Reading the mutations in a nanobody designed against a fungal lipocalin-like protein

The target, a lipocalin-like domain-containing protein from Aspergillaceae: MGSQHDIEQALLGSWSLLEFRSQLQDGGEMFPMGKGARGIINYNPNGRMSVQLQPAVIKKVKETVNDLLAYTGRYSVETKSDGSVMVKHHLELCSWPEEDGSYQSRKVELFENQLVLSSPAPLNVEGIAQRIVLRWQKIE

The starting binder, a nanobody of 112 residues: EVQLVESGGGLVQAGGSLRLSCVASGITFYSWLLAWYRQPPGNERDWVATIAGSFTNYADSVKGRFTVSRDNAKNTLYLQMNSLEPEDTATYYCWDYNKDIWGQGTLVTVSS

Predicted starting complex, target first:
């Protein structure tokens, strides 16, 4: 694992969503937003980020603005005492207005040209790292 | 500060129905993406259903029997569970994606 500075530098740029998955008890995978969910997340050098996230399109369902999560805000990176790296998103403007001013924390893992953002530590179950995982591919 | 509180669990015979509720306490609000998970006795937490905007999706084991919905005016997430089977026995949890917070759970026991 590189230094915190190295991780911050590696985050910079644009990423497209490869999958949004939930890990099953038996090691299988479920796709809570459907296979084919789409997304783009951007991390900028000025400390700002943006994301667009959309569930898989169902052929007979009309698309609406309510089927897209889009937000902009700030981010910061933090290394925990156990060595894990977190990114915090401070949502300043969200397509779902109830999210304005809220915070998200996600565990960060980087592999070559892929970024994995996942749920932080569990409340009371050791399977937290296996519950929700978003895997992203570097665009640039 | 912010809590999710599930309710509506209980003992029910196979074939019966229950409606679970999840209410967010505090000053705000529902996130765009909410989900239900369940933890059967002695097992890990499994995904059950998701609502994201108007989009809904379900685990195969509950598809056609469970319906997730929400009432934004009441800040409440629902899970309507029909045609319950003993295999549905579990503690049910709601989850808020953006805040990454969980409720404390509500126990559903389905007797044969």
């Amino acid at each position: 694992m590189g230094s915190q500075h190295d991780i911050e530098q590696a985050l910079l740029g644009s990423w497209s969503l490869l999958e949004f998955r939930s890990q099953l008890q038996d090691g299988g995978e479920m796709f809570p937003m459907g296979k084919g969910a789409r997304g783009i997340i951007n991390y900028n050098p000025n400390g700002r980020m943006s994301v667009q996230l959309q569930p898989a399109v169902i052929k007979k369902v009309k698309e609406t603005v309510n089927d897209l999560l889009a937000y902009t805000g700030r981010y910061s990176v933090e290394t925990k005492s156990d060595g894990s790296v977190m990114v915090k998103h401070h949502l300043e403007l969200c397509s779902w207005p109830e999210e304005d001013g809220s915070y998200q924390s996600r565990k960060v893992e980087l592999f070559e040209n892929q970024l994995v953002l996942s749920s932080p530590a569990p409340l009371n179950v050791e399977g937290i790292a296996q519950r929700i995982v978003l895997r992203w591919q570097k665009i640039e | 500060e912010v809590q999710l509180v599930e309710s509506g669990g209980g003992l029910v015979q196979a074939g019966g129905s229950l409606r679970l509720s999840c209410v967010a306490s505090g000053i705000t609000f529902y996130s765009w993406l909410l989900a239900w998970y369940r933890q059967p006795p002695g097992n890990e937490r499994d995904w059950v259903a998701t609502i994201a905007g108007s989009f809904t999706n379900y685990a195969d084991s509950v598809k056609g029997r469970f319906t997730v919905s929400r009432d934004n005016a009441k800040n409440t997430l629902y899970l309507q569970m029909n045609s319950l089977e003993p295999e549905d026995t579990a503690t049910y949890y709601c989850w808020d994606y953006n805040k990454d917070i969980w409720g404390q759970g509500t126990l559903v026991t389905v007797s044969s």

The site combined target strands bearing Phe20, Leu69, Gln104 and Ile132, loops bearing Pro32, Met33, Pro55, Asp67 and Trp96, and the acidic helical pair Glu98 and Glu99. The nanobody met it with all three binding loops (CDR1, CDR2 and CDR3) and some framework. Residues are numbered sequentially along each chain, without an antibody scheme. Every structure and effect on binding here came from a prediction model, so each is a plausible guess that was never measured. Each variant was built on and compared with the reference, the best design up to that point.

The variant p.Leu33Val ranked far worse than the starting design. In CDR1, the binder's Leu33 had rested against the target's Phe20 and Met33, and with valine the complex could not be modelled reliably. Valine is shorter and branches at the beta carbon, next to the backbone, so it may have fitted this hydrophobic patch poorly.

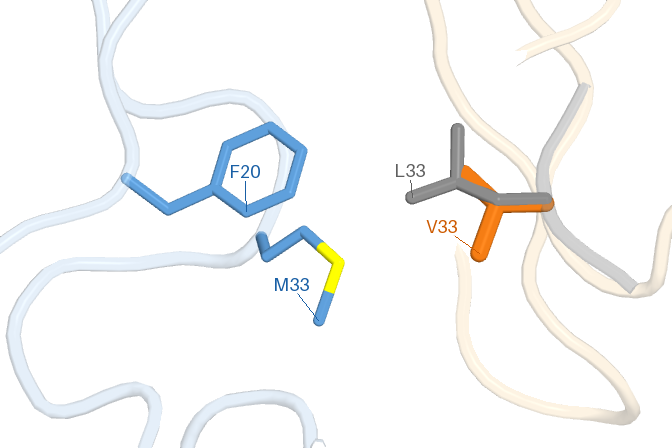
p.Leu33Val laid onto the reference pose near target Phe20 and Met33, with the old side chain gray, the new one orange and target residues blue. These views use one predicted model apiece and draw its polar contacts as dashes; the description keeps to bonds found in a majority of the models.

With p.Leu33Ile + p.Asp100Asn, predicted binding was far weaker, and again no dependable pose emerged. Isoleucine kept leucine's size but shared valine's early branch, hinting that shape mattered at binder position 33. However, CDR3's Asp100, beside the target's Ser119 and Pro120, lost its charge at the same time and could also have been responsible.

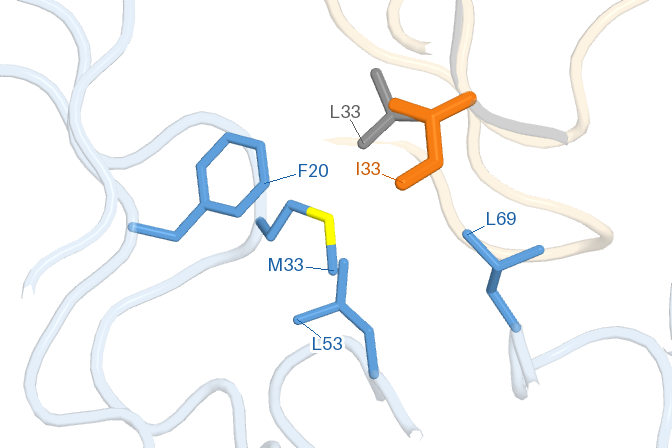
p.Leu33Ile laid onto the reference pose among target Phe20, Met33, Leu53 and Leu69.

The combination p.Gly53Met + p.Trp95Ala + p.Asn98Glu was predicted to impair binding severely, leaving the binder's placement uncertain. CDR2's Gly53 had grazed the target's Asn66 and Asp67. In CDR3, Trp95 had covered target Ile132, while Asn98 had hydrogen-bonded to target Glu99 and Gln104. Crowding, lost hydrophobic contact and repulsion between two glutamates were all plausible causes.

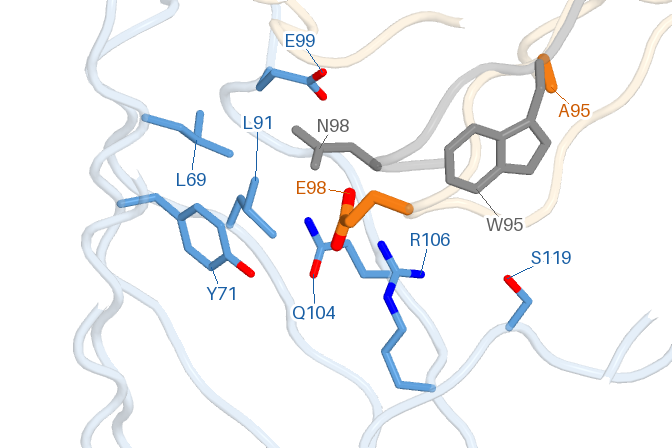
p.Asn98Glu and p.Trp95Ala laid onto the reference pose, with target Leu69, Glu99, Gln104 and Arg106.

The variant p.Asp100Glu ranked better and became the reference. Aspartate had merely leaned on the target's Ser119 and Pro120, whereas glutamate formed a salt bridge with target Arg106 and a hydrogen bond to Ser119. One extra methylene apparently brought the charge within reach. The pose also shifted: the binder's Leu33 traded target Met33 for Pro32, and its framework Tyr37 left target Ser22 for Leu24 and Gln130.

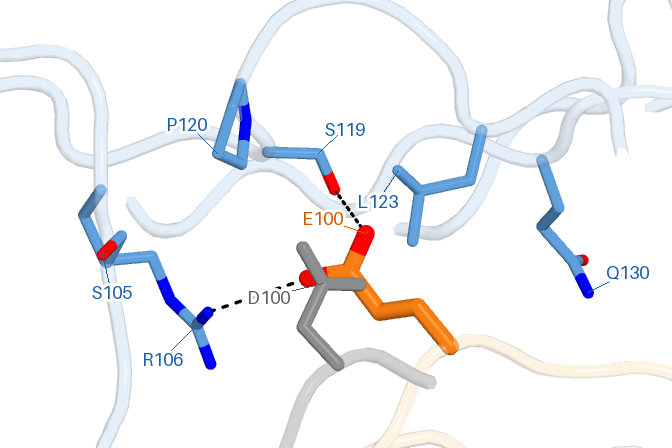
p.Asp100Glu near target Arg106, Ser119 and Pro120.

For p.Trp32Val + p.Ala52His, predicted binding was greatly reduced, with no trustworthy complex. The binder's Trp32 had spanned the target's Met33, Pro55, Leu69 and Trp96 and hydrogen-bonded to the backbone of Asn66, a job valine could hardly do. Histidine also added bulk in CDR2 beside target Pro55, Asn66 and Asp67, so neither mutation could be blamed alone.

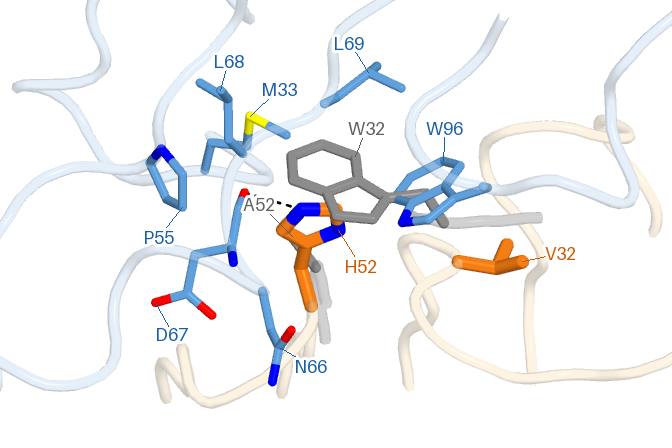
p.Trp32Val and p.Ala52His among target Met33, Pro55, Asn66, Asp67, Leu69 and Trp96.

The variant p.Asn57Leu + p.Tyr97Phe + p.Glu100Ser ranked worse. In a shifted pose, CDR2's Leu57 reached the target's Met33, which asparagine had not. Tyr97 in CDR3 had lain against target Ser22, Pro32 and Ile132, while Phe97 met Phe20, Arg106, Ile132 and Leu134. Ser100 could hydrogen-bond to target Arg106, but the salt bridge and the bond to Ser119 were gone, perhaps outweighing the new hydrophobic contacts.

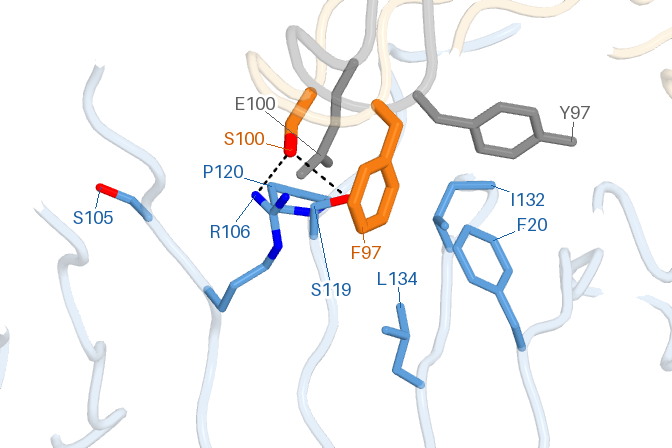
p.Tyr97Phe and p.Glu100Ser with target Phe20, Arg106, Ser119, Ile132 and Leu134.

Predicted binding was stronger with p.Tyr30Leu + p.Asn98Met, and both were carried forward. Binder position 30, in CDR1, kept its backbone hydrogen bond to the target's Trp96. Met98 gave up asparagine's side-chain bonds to target Glu99 and Gln104, but lay along both, reached Leu69 and bonded to Gln104 through its backbone. That reach to a hydrophobic neighbour was a plausible source of the gain, although the mutations were not separated.

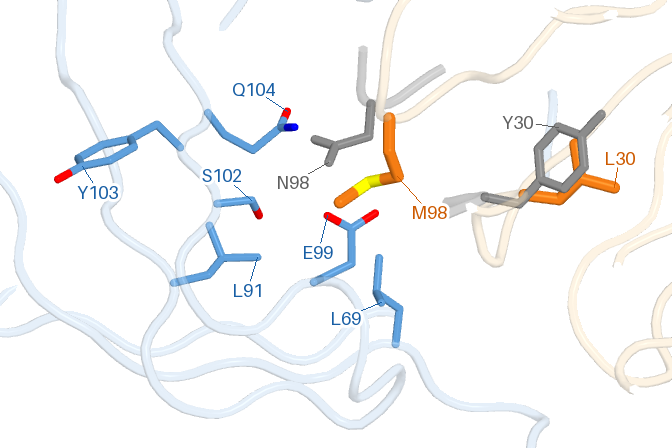
p.Asn98Met and p.Tyr30Leu, with target Leu69, Glu99 and Gln104.

The mutation p.Met98His was predicted to impair binding. Histidine restored side-chain hydrogen bonds to the target's Glu99 and Gln104 but no longer reached Leu69, and the binder's Glu100 lost its bond to target Ser119. A long, flexible chain seemed to serve better here than a compact polar group.

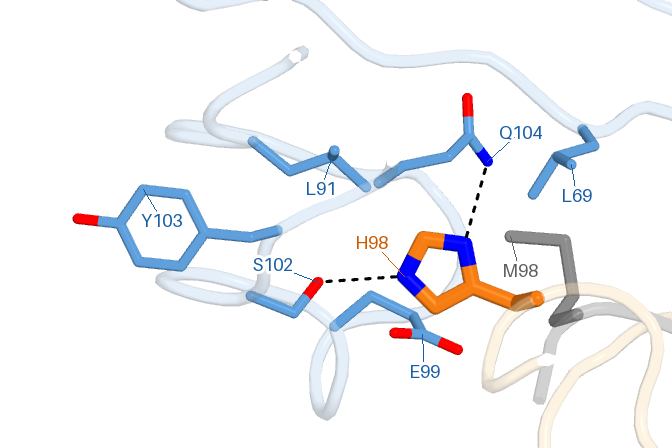
p.Met98His beside target Leu69, Glu99 and Gln104.

The variant p.Ser31Lys + p.Ala52Val + p.Tyr97Arg ranked far worse and yielded no reliable pose. CDR1's Ser31 had hydrogen-bonded to the target's Glu99, and Ala52 had only brushed target Pro55 and Asp67; both were given larger side chains. Arginine put a charge where tyrosine had contacted the target's nonpolar Pro32 and Ile132, a likely mismatch but only one of three suspects.

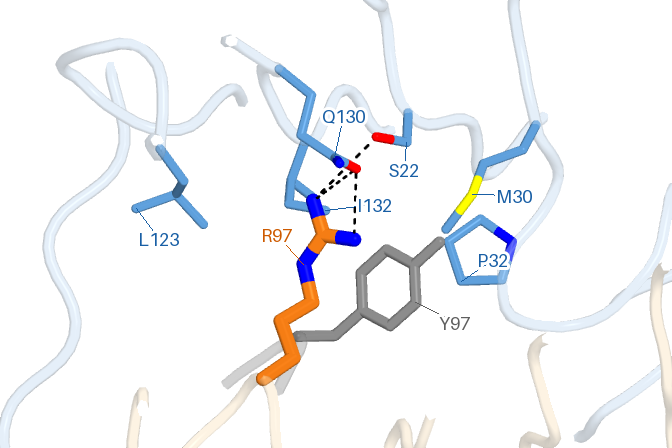
p.Tyr97Arg near target Ser22, Pro32 and Ile132.

With p.Met98Arg, predicted binding was essentially unchanged, and methionine stayed. Arginine kept the contact with target Leu69, consistent with length being useful, and added a salt bridge to Glu99 and a side-chain hydrogen bond to Gln104. But it lay near the target's positively charged Arg106, and the binder's Ser31 lost its bond to Glu99. Gains and costs presumably cancelled.

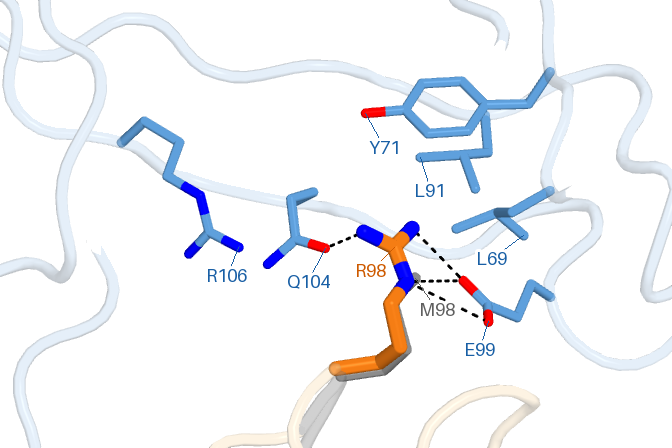
p.Met98Arg among target Leu69, Glu99, Gln104 and Arg106.

Predicted binding was weaker with p.Ser54Tyr. This CDR2 serine had held the target's Asp67 through both its backbone and its hydroxyl. Tyrosine kept only the backbone bond and settled against target Asn66, while the binder's Leu33 lost target Met33 and several framework contacts rearranged. A hydroxyl close to the backbone probably suited the aspartate better than one at the end of a ring.

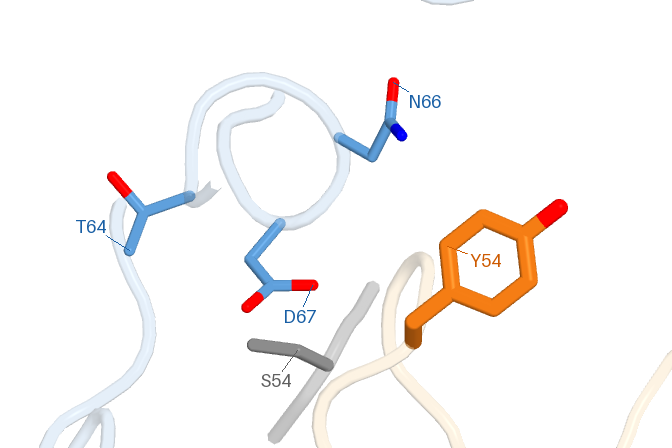
p.Ser54Tyr beside target Asn66 and Asp67.

The variant p.Leu30Ile + p.Ser31Thr + p.Trp95Tyr ranked about level with the reference and was not kept. Ile30 lost the backbone bond to the target's Trp96, while Thr31 touched that ring instead of bonding to Glu99. The binder's Thr28 picked up a bond to Glu99, possibly compensating. Tyr95 rested on target Gln130 as tryptophan had, suggesting that a smaller ring could suffice.

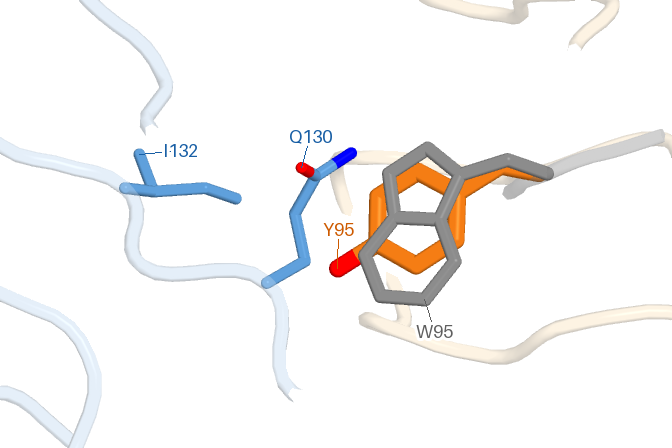
p.Trp95Tyr near target Gln130 and Ile132.

The pair p.Thr50Arg + p.Tyr97Trp left predicted binding much weaker and the pose unresolved. CDR2's Thr50 and CDR3's Tyr97 had both contacted the target's Pro32. Enlarging both may have overfilled the space around that proline, though either could have done the damage alone.

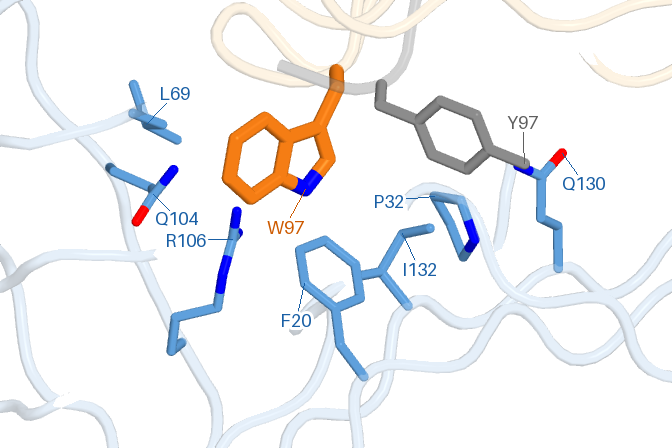
p.Tyr97Trp with target Phe20, Pro32 and Ile132.

The variant p.Ala52Thr + p.Phe55Tyr + p.Tyr97Phe was predicted to improve binding and became the reference. Thr52 hydrogen-bonded to the target's Asp67, which alanine had only skimmed. Tyr55, also in CDR2, stayed against target Met33 and Pro55 and added side-chain contact and a backbone bond with Asp67; the backbone of binder Gly53 bonded to it too. Phe97 kept target Pro32 and Ile132 but dropped Ser22. The fuller network around Asp67 was a likely explanation, though no single mutation could take the credit.

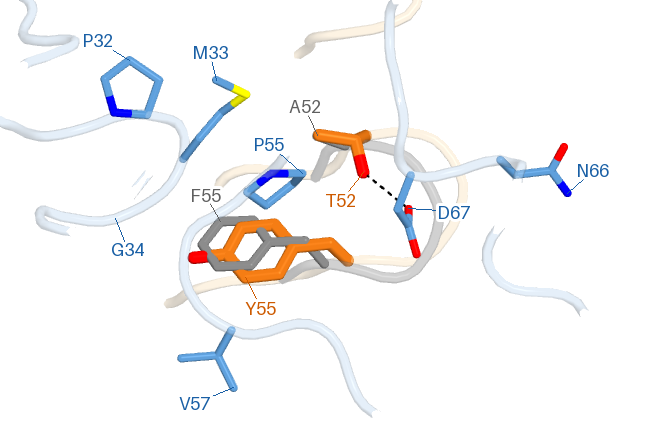
p.Phe55Tyr and p.Ala52Thr with target Met33, Pro55 and Asp67.

The combination p.Phe29Tyr + p.Tyr55Phe made no clear difference to predicted binding. In CDR1, Tyr29 gained a hydrogen bond to the target's Glu99 but lost phenylalanine's contact with Trp96. Phe55 no longer lay against target Asp67, yet kept the backbone bond to it and the contacts with Met33 and Pro55. The reference was retained.

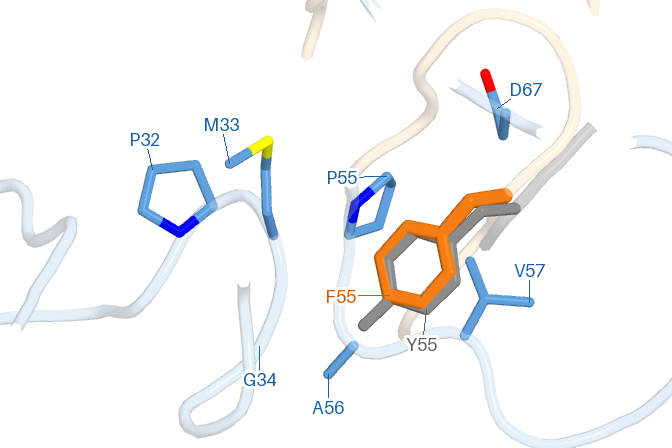
p.Tyr55Phe beside target Met33, Pro55 and Asp67.

Alone, p.Phe29Tyr also ranked about the same and was not adopted. It again stayed on the target's Glu98 and Glu99 and exchanged the Trp96 contact for a bond to Glu99, apparently an even trade. Since the outcome was alike with either ring at binder position 55, the hydroxyl there probably contributed little.

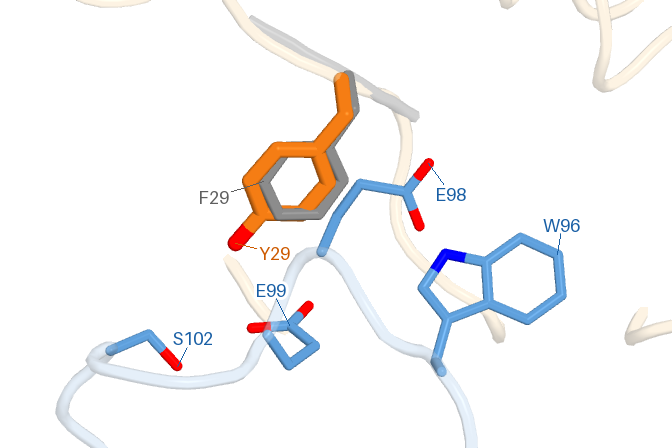
p.Phe29Tyr near target Trp96, Glu98 and Glu99.

Predicted binding was reduced by p.Ser31Asn + p.Leu33Met. Asn31 still bonded to the target's Glu99, and the binder's new methionine matched leucine's contacts with target Phe20, Pro32 and Met33, so these contacts did not explain the decline. Nearby, binder Phe29 lost target Trp96 and Glu99, and binder Trp32 moved its hydrogen bond from the backbone of target Asn66 to that of Asp67, suggesting that CDR1 had been displaced.

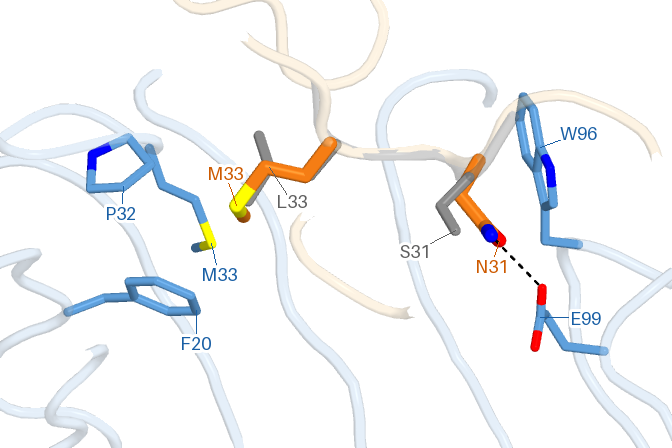
p.Leu33Met and p.Ser31Asn with target Phe20, Pro32, Met33 and Glu99.

The best design overall carried p.Tyr30Leu + p.Ala52Thr + p.Phe55Tyr + p.Tyr97Phe + p.Asn98Met + p.Asp100Glu. It ranked far better than the start, and its interface was predicted with confidence.

Its sequence: EVQLVESGGGLVQAGGSLRLSCVASGITFLSWLLAWYRQPPGNERDWVATITGSYTNYADSVKGRFTVSRDNAKNTLYLQMNSLEPEDTATYYCWDFMKEIWGQGTLVTVSS

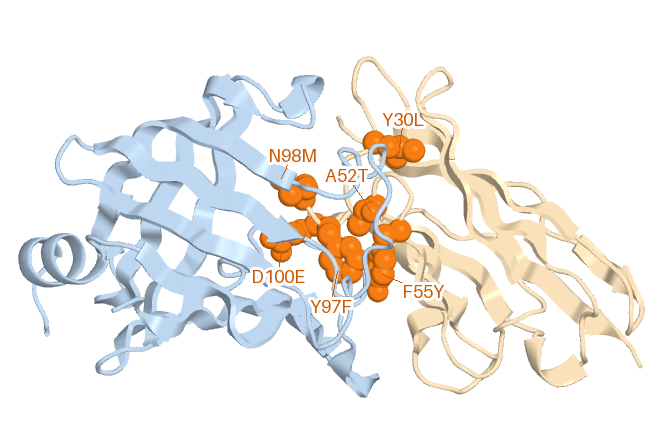
The whole final complex, with the target pale blue, the binder pale orange and side chains that differ from the start as orange spheres.

For this target, the predictions favored a closely fitted hydrophobic centre. The binder's Trp32 spread across target Met33, Pro55, Leu69 and Trp96, and its Leu33 met target Phe20, Pro32 and Met33; every variant replacing either ranked lower, though only valine at 33 was tested alone. Around them, the better designs had phenylalanine or tyrosine at binder positions 29, 55 and 97, and a long side chain at 98, methionine or arginine, that reached target Leu69.

On the polar side, the predictions favored small hydroxyl-bearing residues facing the target's acids: binder Ser54 and probably Thr52 at Asp67, with Ser31 at Glu99 less clearly required. Glutamate was preferred to aspartate at binder position 100, near target Arg106 and Ser119, although the final model showed it bonding to Ser119 and touching Ile132 without the earlier salt bridge.

The clearest things to avoid, according to the predictions, were valine at binder position 33, tyrosine at 54 and histidine at 98. Evidence from combined mutations also cautioned against bulky residues at 50, 52 and 53, arginine or tryptophan at 97, and an acid at 98 beside target Glu99. An added hydrogen bond or salt bridge did not reliably improve predicted binding when an existing contact was given up for it.